Side-chain choices for a nanobody against a UBP-type domain

The starting design is a 117-residue nanobody (VHH) modelled against the loops and helices of a UBP-type domain-containing protein. Every structure and every verdict on binding here comes from computation, not experiment.

Target sequence: MAFKVKECEHLNNVTEVGVIEKAECSDCVEMGSNWVHLRKCVDCGYIGCCDSSVNKHATKHFQSKGHPVIVSAEEGENWAWCYNDEIFKRL

Starting binder: QLQLVESGGGLVQAGGSLRLSCTASGSTYDMGWFRQGPGKEREFVASIIVSIGKTYYVDSVKGRFTISRDNAKNTLYLQMNSLKSEDTAVYYCAADTGPYQETWSHWGKGTRVTVSS

Predicted complex (target, then binder):
């Protein structure tokens, strides 16, 4: 018997992080809060804070909009994560 | 001010189908459907980015529900097939008028769907 690793079609076309023009969580800034790390939504470009952050804005965005894929918005980090399939892809 | 008006809710037997509609009074960037079952929190059902037509679904409805939009009528649809009792909820239409939003800025008043066994 071979275990089939769950495939993730959401990550297939994600090949690079892309340009991060303003590295901040705007929702944290608006409410006077802080973040640990930043994530960028591949589908719409929203930048929000990671799950180690108090507010977890990137995950709230996924829960609200259903956009499944983020990339790291941290300098030197080249990876994507799919919320739907819980699969990581190094870029 | 953008306004969203839902319609199409009702009573339906399990296994049946319904189509919900949501007409927007102005331009939208993206739109979505949420639902709130008895004693539960409002949950995401489906969304669409209007300009590119890309759609997203919660896993529990994938393959059974289809979100679509008629751009000429400024109307969002949710085609619900193979309905189950756990789909019973008030369904809400949501929309944004610009990009880069964490969540939704405009909501309809909801339309009730009851699925009987």
């Amino acid at each position: 018997m071979a275990f089939k690793v769950k495939e993730c079609e959401h990550l297939n076309n994600v090949t690079e992080v892309g340009v991060i023009e303003k590295a901040e969580c705007s929702d944290c800034v608006e409410m006077g809060s802080n973040w640990v790390h930043l994530r960028k939504c591949v589908d719409c470009g929203y930048i929000g804070c990671c799950d180690s952050s108090v507010n977890k804005h990137a995950t709230k965005h996924f829960q609200s909009k259903g956009h499944p894929v983020i990339v790291s918005a941290e300098e030197g980090e080249n990876w994507a994560w799919c919320y739907n399939d819980e699969i990581f892809k190094r870029l | 001010q953008l306004q969203l008006v839902e319609s199409g809710g009702g009573l339906v037997q399990a296994g049946g189908s319904l189509r919900l509609s949501c007409t927007a009074s102005g331009s939208t960037y993206d739109m979505g459907w949420f639902r709130q079952g008895p004693g539960k929190e409002r949950e995401f059902v489906a969304s669409i980015i209007v300009s590119i037509g890309k759609t997203y679904y919660v896993d529990s409805v994938k393959g059974r529900f289809t979100i679509s939009r008629d751009n000429a009528k400024n109307t969002l649809y949710l085609q619900m097939n193979s309905l189950k009792s756990e789909d019973t909820a008030v369904y809400y239409c949501a929309a944004d008028t610009g990009p880069y939003q964490e969540t939704w800025s405009h909501w309809g008043k909801g339309t009730r769907v009851t699925v009987s066994s």

Numbering is sequential along each chain and follows no antibody scheme. Target K65 forms salt bridges with binder D30 and D96, while target D43 meets binder I49, K54 and Y56 in the CDR2 region. Binder residues 100 to 104, in CDR3, run from the strand holding target Y46 to the helix holding target H61 and S64.

Round 1 makes the substitution I49L, where the isoleucine touches target D43 and H67. The variant is a better predicted binder and becomes the running best. Leucine keeps both contacts and adds target C44, while binder I52 now meets target D43. Moving the branch one carbon outward probably improves the fit.

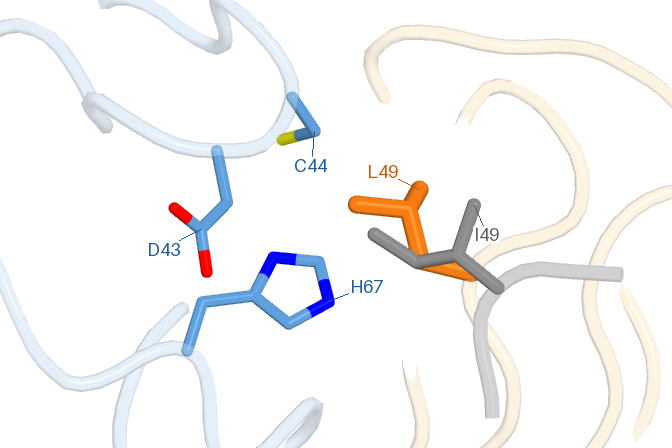
I49L beside target D43, C44 and H67, with the old side chain gray, the new one orange and target residues blue. Each close-up shows one of several predicted models, with close polar atoms joined by dashes; only those that persist from model to model count as bonds in the text.

Round 2 combines L49F, Y100F and T103P. The leucine touches target D43, C44 and H67, the tyrosine covers target C44 and G45, and the threonine hydrogen-bonds to target S64. The calculation strongly disfavors the set and gives no reliable placement. A crowded ring at 49 or a proline-constrained CDR3 could be responsible.

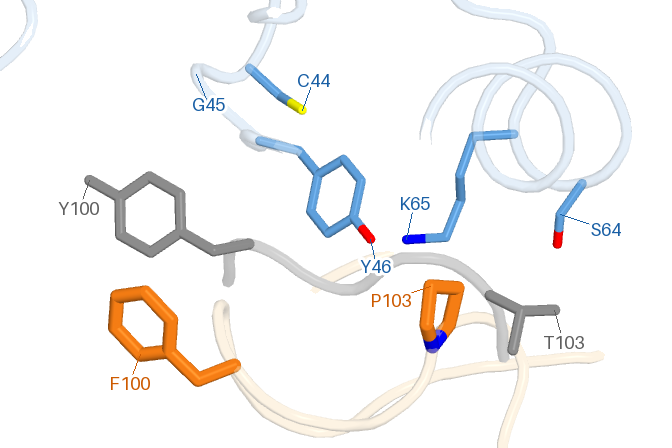
Y100F and T103P overlaid on the earlier pose, near target C44, G45, Y46, S64 and K65.

Round 3 tries S47Y, L49D and W104Y. Binder S47 hydrogen-bonds to the backbone of target K65, the leucine adjoins target D43, and the tryptophan hydrogen-bonds to target S64 while leaning on K65. The modelled interaction gets far weaker, with no trustworthy pose. One plausible cause is repulsion between the new aspartate and target D43.

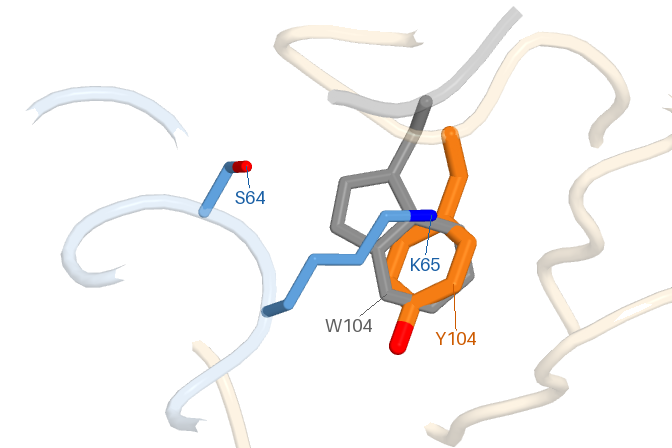
W104Y with target S64 and K65.

Round 4 pairs K54L with T103A, replacing a salt-bridge partner of target D43 and a hydrogen-bond partner of target S64. This is a much poorer predicted binder, and its position is uncertain. The lost positive charge is a likely cost, though neither substitution is tested alone.

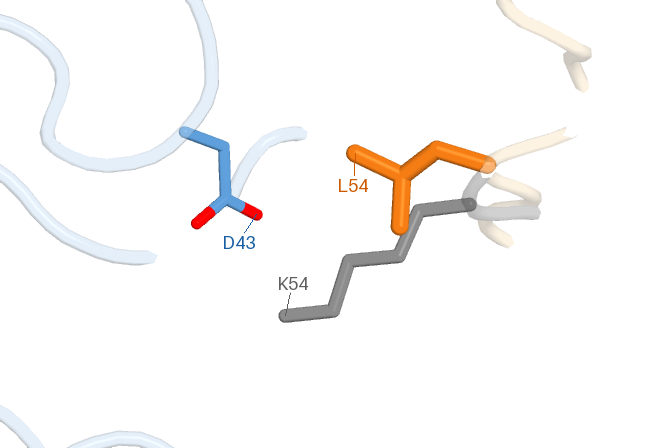
K54L overlaid on the earlier pose, beside target D43.

Round 5 exchanges acids through D96E and E102D. Binder D96 pairs with target K65, and binder E102 lies along target Y46, H57, K60 and H61, near D27. The calculation disfavors the exchange. E96 keeps the salt bridge, but D102 rests only against target Y46, still near the like charge, and binder T103 loses its hydrogen bond. The shorter reach at 102 seems the likelier problem.

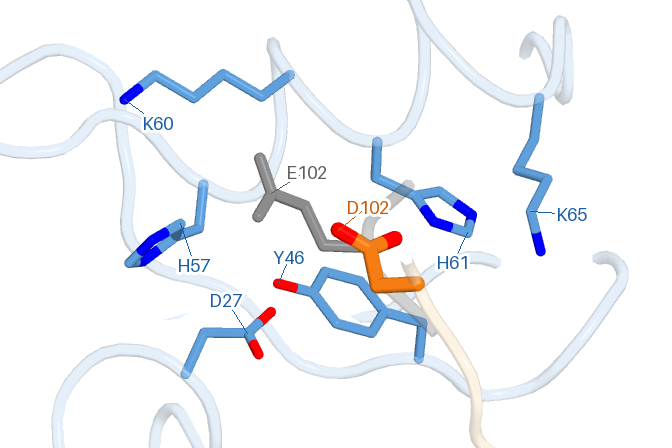
E102D among target D27, Y46, H57, K60, H61 and K65.

Round 6 introduces D30L, Y100G and T103I. In the running best, the old residues respectively graze target K65, cover C44 and G45, and hydrogen-bond to S64. Predicted binding is far weaker. No dependable pose emerges, so contacts cannot say which change matters.

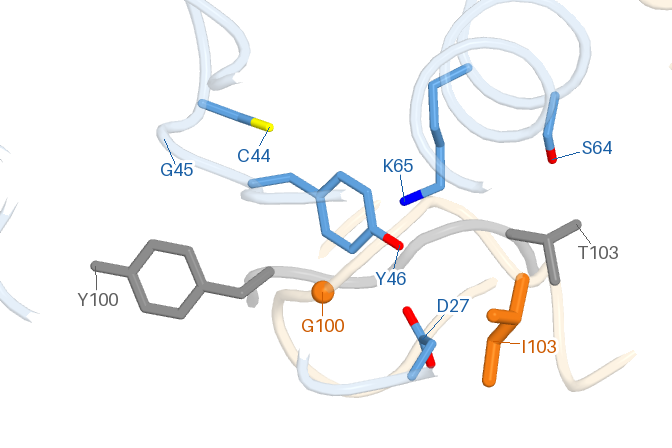
Y100G and T103I overlaid on the earlier pose, near target D27, C44, G45, Y46, S64 and K65.

Round 7 tests G98R, at a CDR3 position with no steady target contact. The modelled interaction is essentially unchanged, so the I49L design remains the running best. Arginine finds no lasting partner either, which may explain the indifference, although binder Q101 gains a backbone hydrogen bond to target K65.

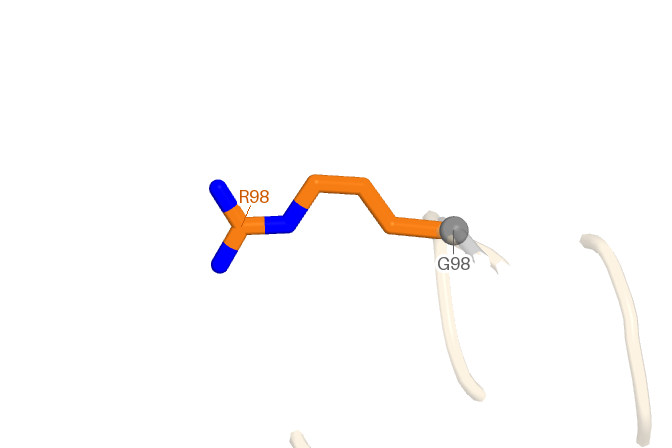
G98R, with no target residue close enough to draw.

Round 8 combines Y56F, G98R and W104F. The tyrosine hydrogen-bonds to target D43 and lies against D43, G66, H67 and P68; the tryptophan engages target S64 and K65. The calculation favors this variant, and all three substitutions carry forward. Both phenylalanines keep the packing without the hydrogen bonds. Binder Q101 and E102 gain backbone hydrogen bonds to target K65 and H61, respectively, while the contacts added in round 1 disappear. The rings appear to matter more than their polar groups, but no single change can take the credit.

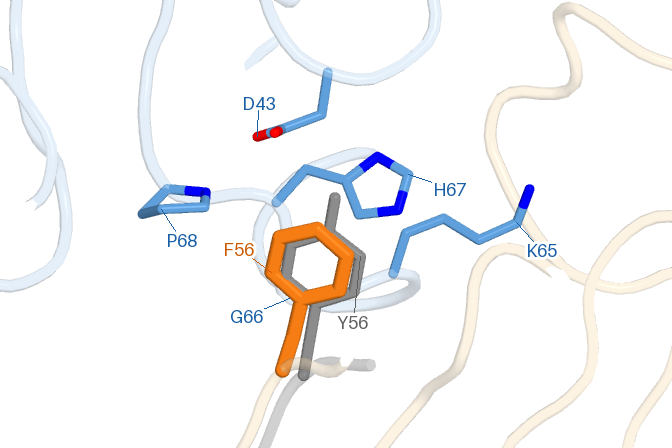
Y56F against target D43, K65, G66, H67 and P68.

Round 9 makes S47D, F56Y and Q101D. The serine bonds to the backbone of target K65, the ring covers target D43 and G66 to P68, and the glutamine makes backbone hydrogen bonds to target H61 and K65. The result is a far poorer predicted binder that cannot be placed reliably. Tyrosine at 56 is accommodated in earlier designs, so suspicion falls on the aspartates.

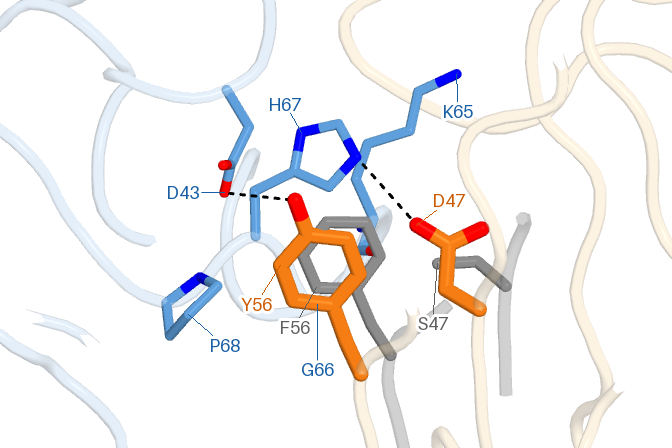
F56Y and S47D near target D43, K65, G66, H67 and P68.

Round 10 changes that glutamine alone, as Q101F, beside target H61 and K65. The modelled interaction gets weaker. The ring reaches target S26, D27 and E30, and binder R98 pairs with target E30, but binder D30 loses its salt bridge and binder E102 its bond to target H61. The new contacts apparently fail to repay those displaced.

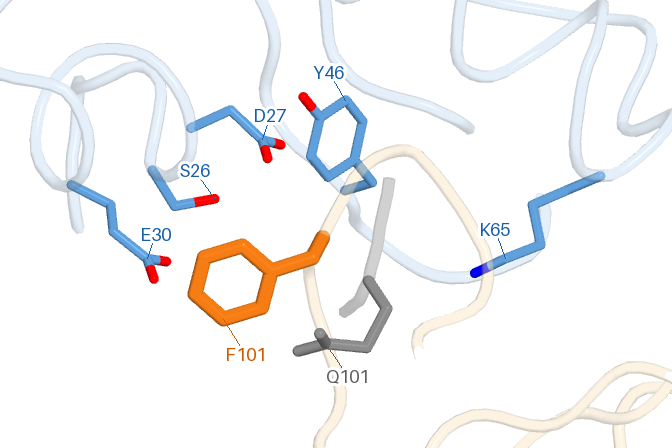
Q101F with target S26, D27, E30, Y46 and K65.

Round 11 applies F56N to the ring lying over target D43, G66, H67 and P68. It is strongly disfavored by the calculation. Asparagine hydrogen-bonds to target D43 but keeps packing only with G66, suggesting that broad coverage is worth more here than a polar bond.

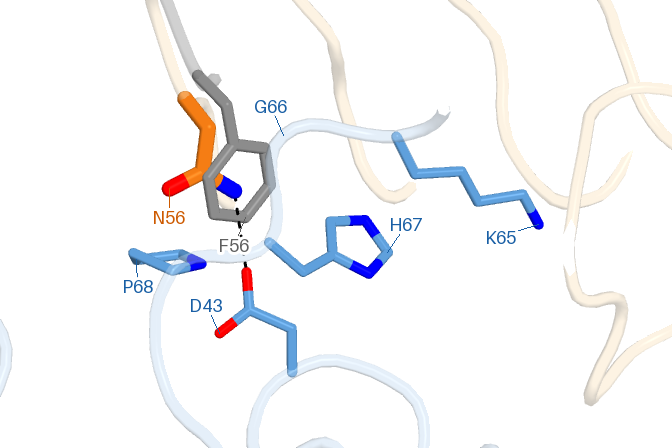
F56N beside target D43, K65, G66, H67 and P68.

Round 12 brings Y100V and T103G. The tyrosine touches target C44 and G45, and the threonine now simply rests against target S64. The modelled interaction gets stronger, and both join the running best. Valine meets target Y46, glycine only brushes target S64 and K65, and binder L49 regains target C44. Binder Q101 loses its bond to target K65, and binder E102 leaves target H57. Smaller residues may let CDR3 settle more comfortably, though their separate effects are unknown.

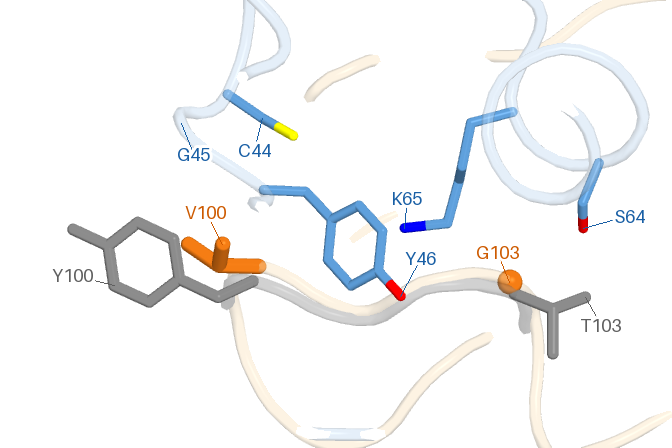
Y100V and T103G with target C44, G45, Y46, S64 and K65.

Round 13 tries F56I, again replacing the ring over target D43 and G66 to P68. This is a much poorer predicted binder, with no credible pose. Hydrophobicity alone seems insufficient, perhaps because a branched chain cannot imitate a flat ring.

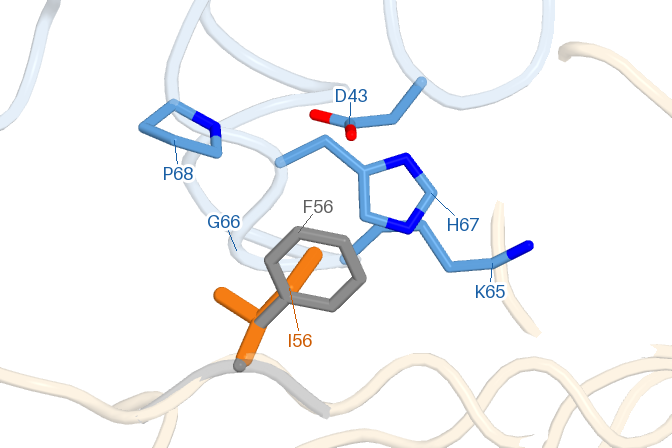
F56I overlaid on the earlier pose, near target D43, K65, G66, H67 and P68.

Round 14 combines D30Y, F56E and D96S, replacing that same ring and both salt-bridge partners of target K65. The calculation heavily disfavors it. The binder adopts a different pose: Y30 meets target H37 and E77, binder E56 sits near the like-charged target E74, and binder S96 has no steady partner. Probably too little remains to hold the original arrangement.

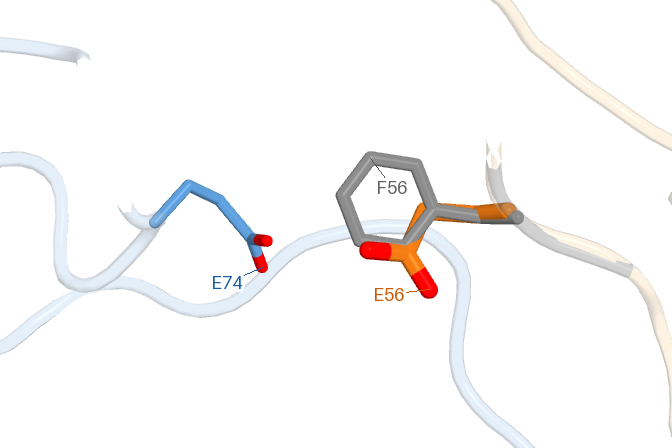
F56E near target E74, with the earlier binder overlaid on the new pose.

Round 15 makes E102P. The glutamate sits near the acidic target D27, touches target Y46, K60 and H61, and forms a backbone hydrogen bond to H61. The modelled interaction becomes much weaker. Proline touches target D27 and Y46 but loses K60 and H61. Its short reach and missing backbone NH likely outweigh any relief from charge repulsion.

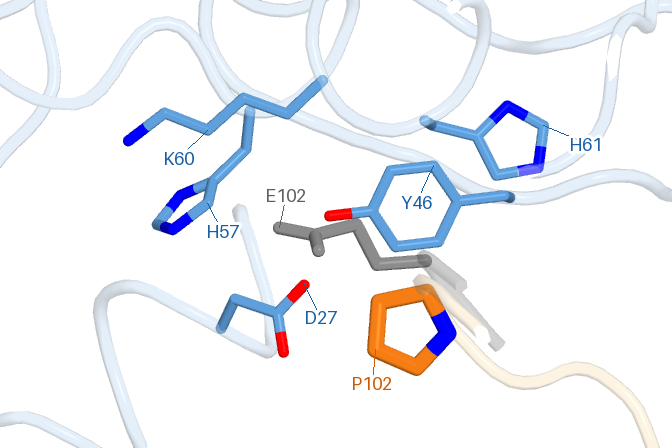
E102P among target D27, Y46, H57, K60 and H61.

Round 16 tests F104D, where the ring leans on target K65. A far poorer predicted binder results. Aspartate makes no steady contact, binder V100 and E102 both leave target Y46, and binder Q101 shifts from target H61 to K60. At this spot the target seems to need a nonpolar surface against K65 more than another opposite charge.

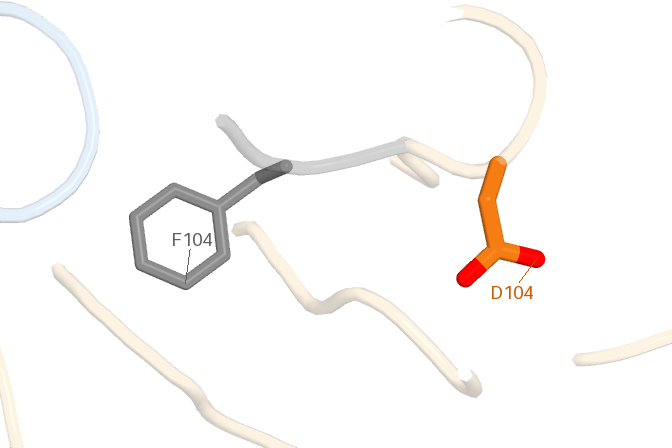
F104D, with the earlier binder overlaid on the new pose and no target residue close enough to draw.

Round 17 pairs D30S with S47K, altering a salt bridge to target K65 and a hydrogen bond to its backbone. The pair is strongly disfavored by the calculation, and the pose is unresolved. Removing an acid while adding a long, positive side chain plausibly makes the site inhospitable to that lysine.

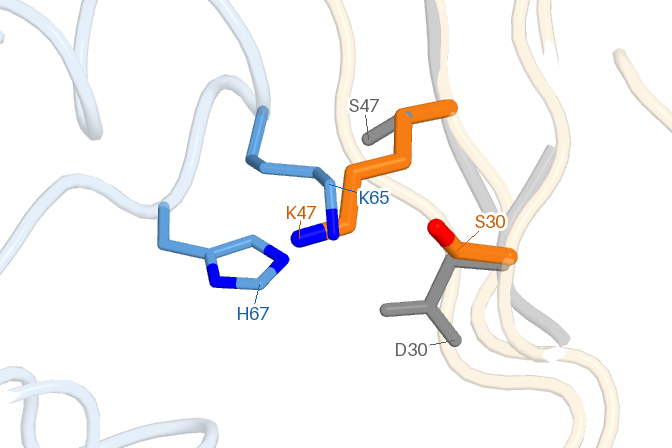
S47K and D30S overlaid on the earlier pose, near target K65 and H67.

The best design in the series comes from round 12 and carries I49L, Y56F, G98R, Y100V, T103G and W104F. It is a far better predicted binder than the start, with a confidently modelled interface.

Final sequence: QLQLVESGGGLVQAGGSLRLSCTASGSTYDMGWFRQGPGKEREFVASILVSIGKTFYVDSVKGRFTISRDNAKNTLYLQMNSLKSEDTAVYYCAADTRPVQEGFSHWGKGTRVTVSS

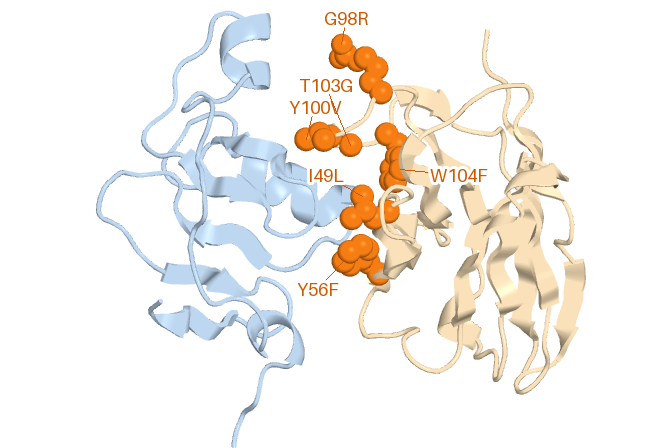
The whole final complex, target pale blue and binder pale orange, with side chains that differ from the start as orange spheres.

The predictions favor a binder that surrounds target K65 with acids at 30 and 96, a small hydrogen-bonding serine at 47 and an aromatic ring at 104. Around target D43 and the G66 to P68 loop, they favor leucine at 49, lysine at 54 and phenylalanine at 56. In CDR3, they favor glutamine over phenylalanine at 101, a glutamate at 102 reaching target Y46, K60 and H61, and valine at 100 together with glycine at 103. Binder F34 and F44 near target S64, and binder K62 paired with target E9, complete the interface but are never varied.

Single substitutions give the clearest computed warnings: avoid losing the ring at 56, placing proline at 102 or putting aspartate at 104. With less certainty, because the changes come in groups, the predictions also discourage bulky or charged residues at 47 and removal of the charged partners of target K65 and D43.